Student: The target is an acyl carrier protein from Salinisphaera, and its mostly helical site mixes greasy methionine, leucine and isoleucine side chains with charges of both signs. How can a nanobody cover the nonpolar parts while accommodating the charged ones?

The target sequence is: MNEQLRSVIADALDLEPAEVTPELTRGSDAVAWDSMGHLRLITAVEETFDIRLSMDEIEGITTAAELDGCVTTHTANK

The starting nanobody is: QVQLVESGGGSVQAGGSLRLSCAASGVTGIITIMGWFRQAPGKQREFVAAIIVARGYTYYADSVKGRFTITRDNAKNTMYLQMDSLKPEDTAVYYCNADTKAPGEPVKSYWGQGTQVTVSS

Tutor: We can follow the substitutions step by step, comparing each variant with the current lead, the best design so far. All structures and changes in binding here are computed, not measured. Residues are numbered sequentially along each chain, not by an antibody scheme.

Student: The first step is Ile33Tyr + Tyr59Phe. In CDR1, Ile33 rests against the target's Met36, Leu39 and Arg40. In CDR2, Tyr59 touches target Leu39 and hydrogen-bonds to Arg26. What happens?

Tutor: The predicted effect is negative, and the nanobody can no longer be placed reliably. A ring at 33 might crowd the helix, and phenylalanine lacks tyrosine's hydroxyl, but the two effects cannot be separated.

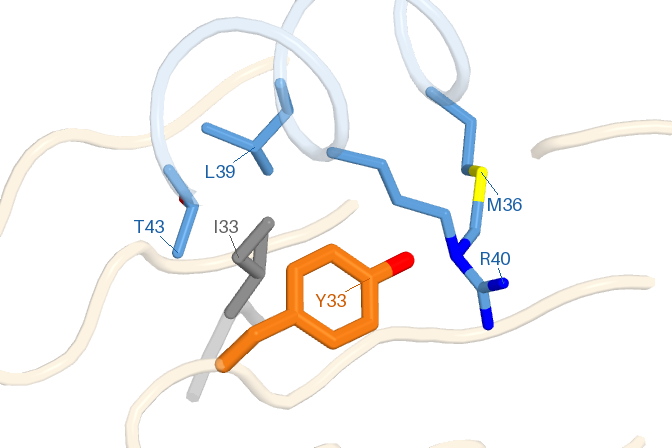
Ile33Tyr is shown with the old side chain gray, the new one orange, and target Met36, Leu39, Arg40 and Thr43 blue. Here and below, any dashes link polar atoms that lie close in one sampled model; some don't hold up in repeat predictions, and the text doesn't count them.

Student: What about Ile52Phe + Arg55Lys, both in CDR2? Ile52 grazes target Leu39 and Thr43. Arg55 forms a salt bridge with target Glu46 while lying against the like-charged target Arg52.

Tutor: This variant is predicted to bind more weakly. Its placement is uncertain, so I can only suggest that the ring is too bulky or that the shorter lysine reaches its partner poorly.

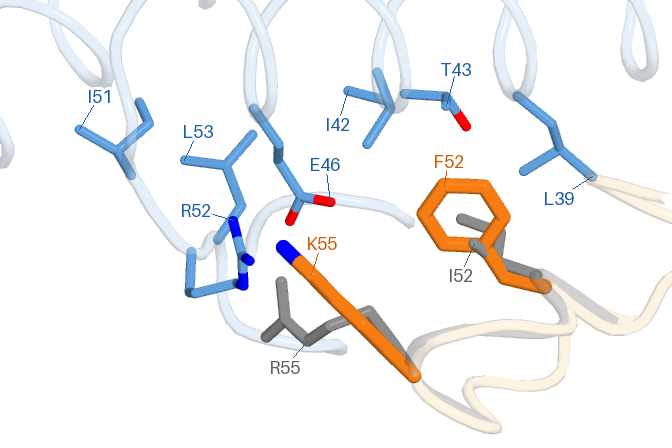
Ile52Phe + Arg55Lys is overlaid on the earlier pose, near target Leu39, Thr43, Glu46 and Arg52.

Student: Next is Thr58Phe + Asp99Glu. Thr58 in CDR2 just brushes target Met55, and Asp99 in CDR3 lies against target Arg40 in a salt bridge.

Tutor: The prediction is essentially unchanged, so neither is kept. Phe58 still only brushes Met55. Glu99 keeps the bridge and reaches target Met36, but binder Ser109 loses its hydrogen bond to Arg40, perhaps cancelling the gain.

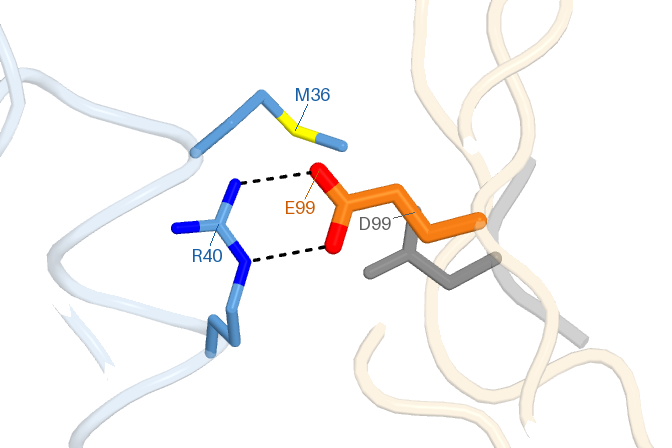
Asp99Glu is shown with target Met36 and Arg40.

Student: And Lys101Arg alone? That CDR3 lysine has no consistent contact with the target.

Tutor: It is about level by the score, and the starting design remains the current lead. Arg101 does form a salt bridge with target Glu47, but ion pairs compete with water and often add little by themselves.

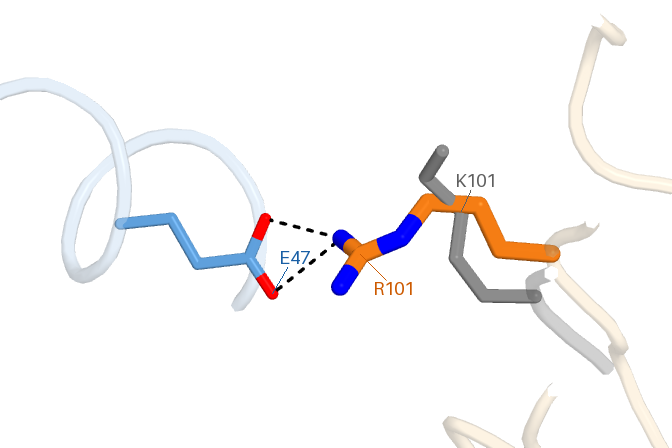
Lys101Arg is shown with target Glu47.

Student: How does Arg55Lys + Thr58Ser fare? It changes the arginine paired with target Glu46 and the threonine skimming target Met55.

Tutor: It is inferior by the score, with no dependable binding arrangement. Lys55 appears in two unfavorable pairs, which suggests that positive charge alone is insufficient there, though neither pair isolates it.

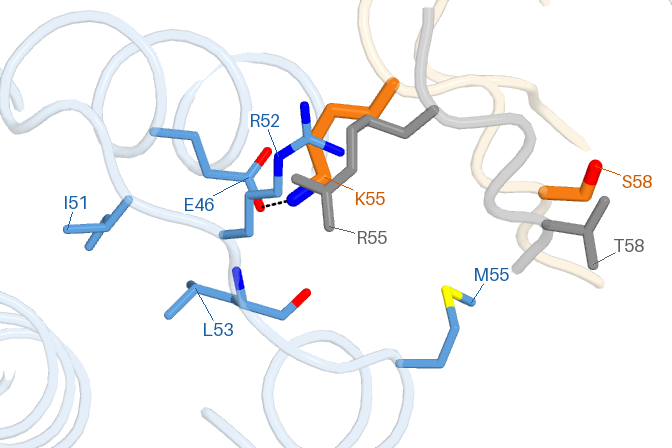
Arg55Lys + Thr58Ser appears beside target Glu46, Arg52 and Met55.

Student: Then comes Ile33Glu + Asn97Leu. Ile33 sits on target Met36, Leu39 and Arg40, while Asn97 in CDR3 only just reaches Met36 and Arg40.

Tutor: Weaker binding is predicted, and the complex is too uncertain to read contacts from. Burying a carboxylate against methionine and leucine is probably costly, even with an arginine nearby, but Leu97 may also contribute.

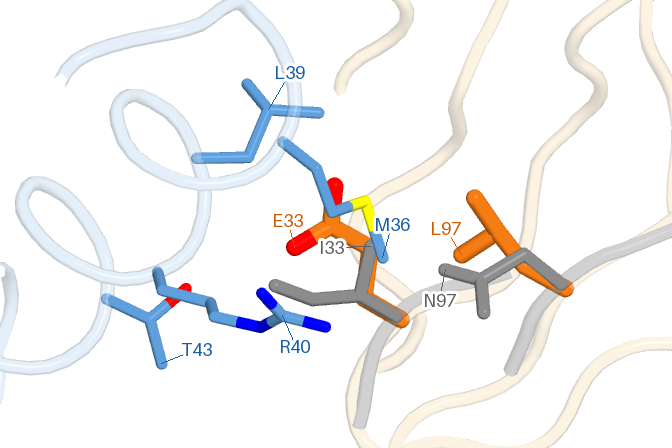
Ile33Glu + Asn97Leu is overlaid on the earlier pose, with target Met36, Leu39, Arg40 and Thr43.

Student: What of Tyr57Ile + Ser109Gln? Tyr57 in CDR2 leans on target Ile58, and Ser109 in CDR3 hydrogen-bonds to target Arg40.

Tutor: The predicted effect is neutral, and the pair is left behind. Ile57 settles against target Met55, Gln109 hardly reaches Arg40, and binder Arg55 gains packing against target Glu46. One sizeable hydrophobic side chain can apparently stand in for another at 57.

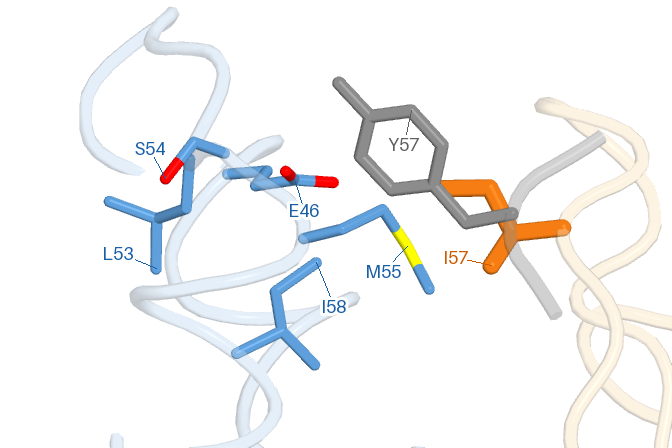
Tyr57Ile is shown near target Glu46, Met55 and Ile58.

Student: Consider Ile52His + Tyr57Lys. Ile52 lightly touches target Leu39 and Thr43, and Tyr57 contacts target Ile58.

Tutor: Here the predicted effect is negative, and no trustworthy pose emerges. Both substitutions bring more polar groups toward a largely nonpolar surface, so either could be responsible.

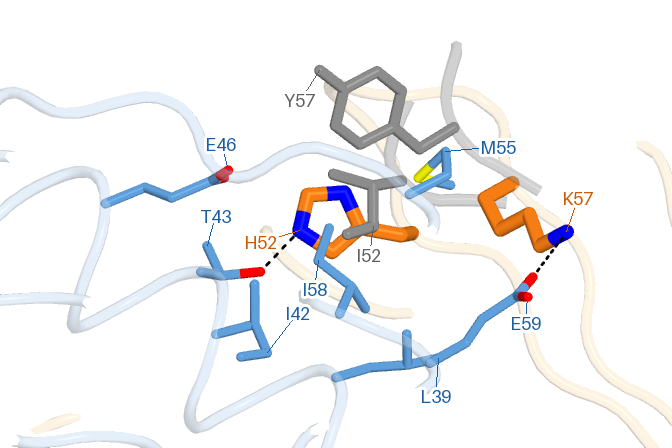
Ile52His + Tyr57Lys appears with target Leu39, Thr43, Met55, Ile58 and Glu59.

Student: And Tyr57Lys + Asn97Lys? That replaces the same tyrosine on target Ile58, plus the asparagine at the fringe of target Met36 and Arg40.

Tutor: The pair is predicted to bind more weakly, again without a settled placement. Lys57 may suit the greasy patch poorly, and Lys97 may be repelled by Arg40.

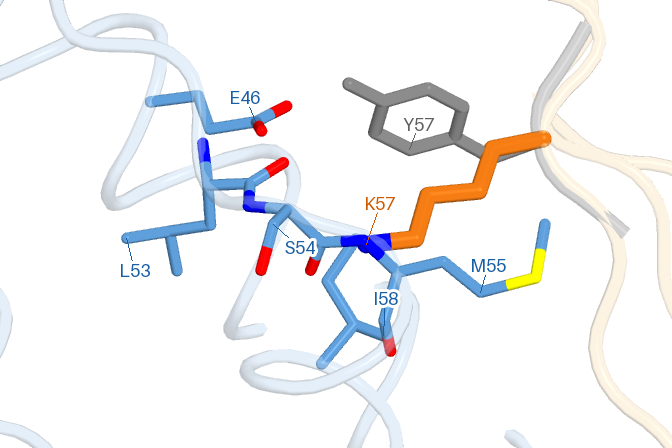
Tyr57Lys is overlaid on the earlier pose, near target Glu46, Met55 and Ile58.

Student: What does Tyr57Val do alone, in place of the ring touching target Ile58?

Tutor: By the score it is inferior, and its position on the target is unclear. Valine is hydrophobic but smaller than isoleucine, which is tolerated alongside Gln109, so position 57 probably needs reach too. The starting design is still the current lead.

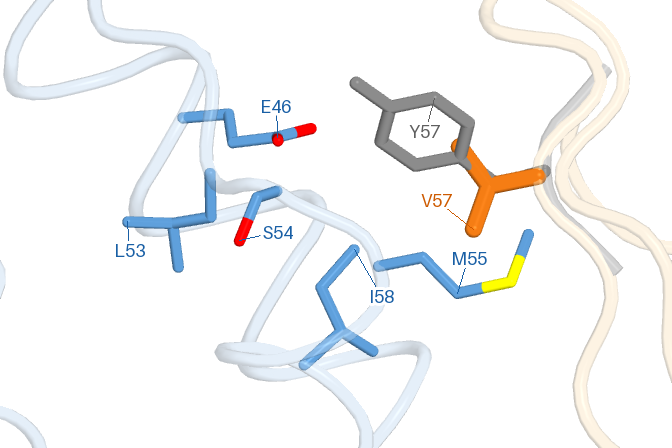
Tyr57Val is superimposed on the earlier pose, beside target Glu46, Met55 and Ile58.

Student: Now take Asp99Glu + Lys101Arg. Asp99 pairs with target Arg40, while Lys101 has no regular partner.

Tutor: The predicted effect is positive, and this becomes the current lead. Glu99 bridges to Arg40 and touches target Met36, and Arg101 bridges to target Glu47, although binder Ser109 again loses its hydrogen bond. Neither substitution gives a gain in its earlier step, so the two longer side chains may anchor CDR3 jointly.

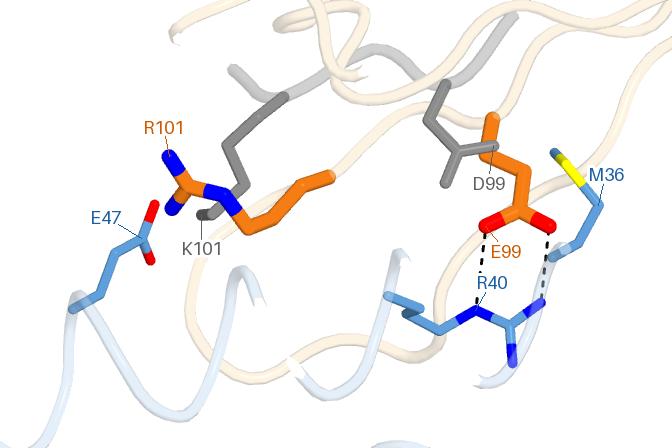
Asp99Glu + Lys101Arg is shown with target Met36, Arg40 and Glu47.

Student: In that design, binder Thr58 makes no lasting contact with the target. What does Thr58Pro do?

Tutor: It makes no appreciable predicted difference, so threonine stays. Pro58 finds no steady partner either, and the backbone seems to tolerate its constraint without benefiting.

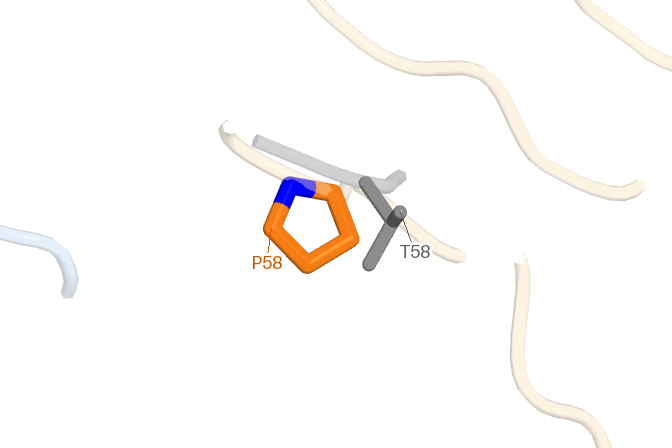
Thr58Pro is shown with no target residue close enough to draw.

Student: How about Ile30Ala + Ala102Arg? Neither Ile30 in CDR1 nor Ala102 in CDR3 consistently touches the target.

Tutor: The variant is predicted to bind more tightly, and both substitutions carry forward. Neither new residue makes a steady contact, but neighboring Arg101 now rests against target Ala44. A shift in the loops is possible, though the contacts do not establish the cause or which substitution matters.

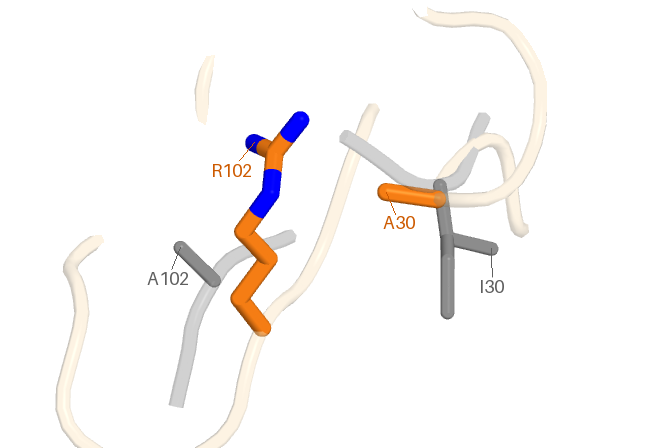
Ile30Ala + Ala102Arg is shown with no target residue within drawing range.

Student: Next is Tyr59Lys. In the current lead, this tyrosine hydrogen-bonds to target Arg26 and lies against Ser35 and Leu39.

Tutor: It is superior by the score and joins the current lead. Lys59 keeps the Ser35 contact, gives up the hydrogen bond and the Leu39 contact, and puts its positive charge near Arg26. That looks unfavorable, so the contacts leave this gain unexplained.

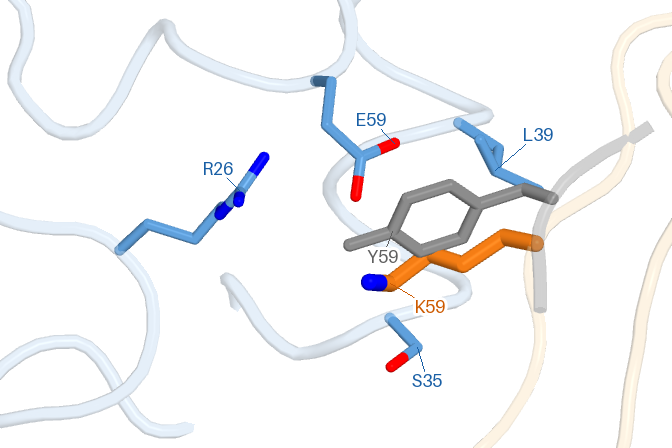
Tyr59Lys appears with target Arg26, Ser35, Leu39 and Glu59.

Student: Thr58Pro comes up again, now beside Lys59. The threonine still has no stable target contact. What is the outcome here?

Tutor: The predicted effect is neutral once more, and proline is not adopted. It gains no contact, suggesting that this side chain contributes little to the interface.

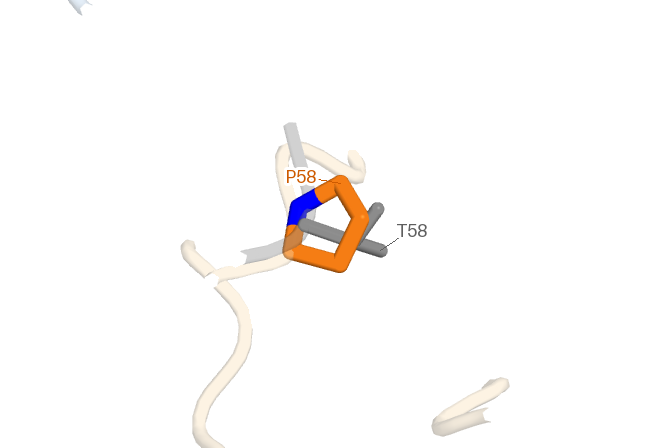
Thr58Pro is shown without any target residue near enough to draw.

Student: What about Arg55Tyr? Binder Arg55 now lies against target Glu46 and Arg52, forming a salt bridge with the former, and hydrogen-bonds to the backbone of target Leu53.

Tutor: Tighter binding is predicted, making this the current lead. Tyr55 hydrogen-bonds to Glu46 and nestles against target Glu46, Arg52, Met55 and Ile58. Elsewhere, binder Ile52 closes onto target Thr43, and Lys59 is no longer close to target Arg26. Tyrosine probably suits this mixed patch because its hydroxyl engages the acid while its ring covers nonpolar surface, with no charge to repel Arg52.

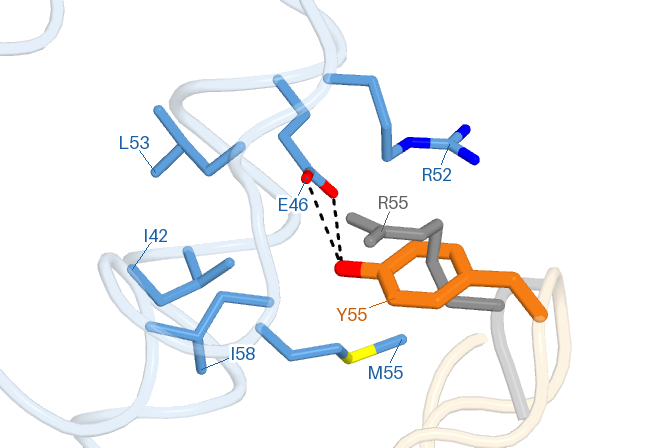
Arg55Tyr is shown among target Glu46, Arg52, Met55 and Ile58.

Student: And Ile52His + Tyr55Arg? Ile52 rests on target Leu39 and Thr43, and Tyr55 has the hydrogen bond and packing you just described.

Tutor: The predicted effect is strongly negative, so neither is kept. His52 hydrogen-bonds to Thr43 but loses isoleucine's packing. Arg55 regains the bridge to target Glu46, sits beside Arg52 again and gives up target Met55 and Ile58. Binder Thr32 now touches Thr43, and Lys59 is back near target Arg26. Lost nonpolar contact and renewed repulsion plausibly explain the drop, though each substitution's share is unknown.

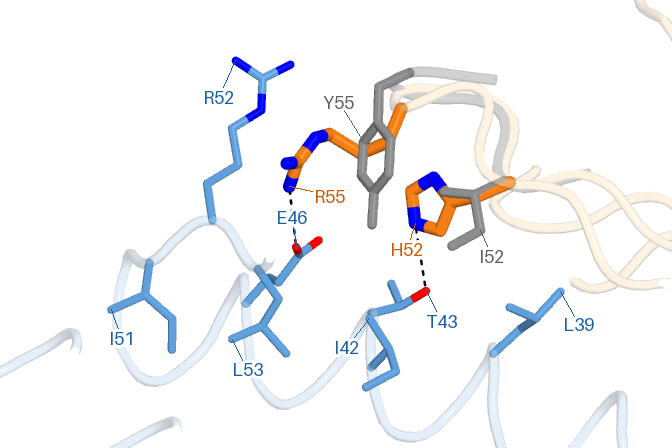
Ile52His + Tyr55Arg appears with target Leu39, Thr43, Glu46 and Arg52.

Student: Which design is best overall?

Tutor: The one carrying Ile30Ala + Arg55Tyr + Tyr59Lys + Asp99Glu + Lys101Arg + Ala102Arg. It is predicted to bind far more tightly than the start, with a confidently modelled interface.

Its sequence is: QVQLVESGGGSVQAGGSLRLSCAASGVTGAITIMGWFRQAPGKQREFVAAIIVAYGYTKYADSVKGRFTITRDNAKNTMYLQMDSLKPEDTAVYYCNAETRRPGEPVKSYWGQGTQVTVSS

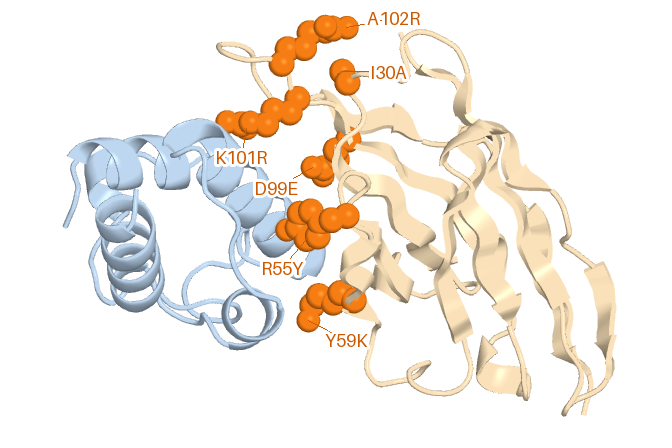
The whole final complex shows the target in pale blue, the binder in pale orange and the side chains that differ from the start as orange spheres.

Student: So what does this target want from a binder?

Tutor: The predictions favor a nonpolar center with matched charges beside it. Binder Ile33 covers target Met36, Leu39 and Arg40, and Ile52 covers Leu39 and Thr43. The binder's framework residues Phe37 and Phe47 also meet Met36, with Phe47 and Lys59 against target Ser35.

In CDR2, they favor an uncharged, hydrogen-bonding ring at 55, facing target Glu46 and Arg52, and a sizeable hydrophobic side chain at 57, where tyrosine reaches target Leu39, Met55 and Ile58. In CDR3, they favor Glu99 and Arg101 together, pairing with target Arg40 and Glu47, while binder Val107 also lies against Arg40. Lys59 and the Ala30 and Arg102 pair are favored for unclear reasons, and binder position 58 seems to offer little.

They disfavor a side chain as small as valine at 57, and prefer tyrosine to a positive charge at 55. More tentatively, since the evidence comes from paired substitutions, they argue against lysine at 57, bulky rings or polar groups at 33 and 52, and leucine or lysine at 97.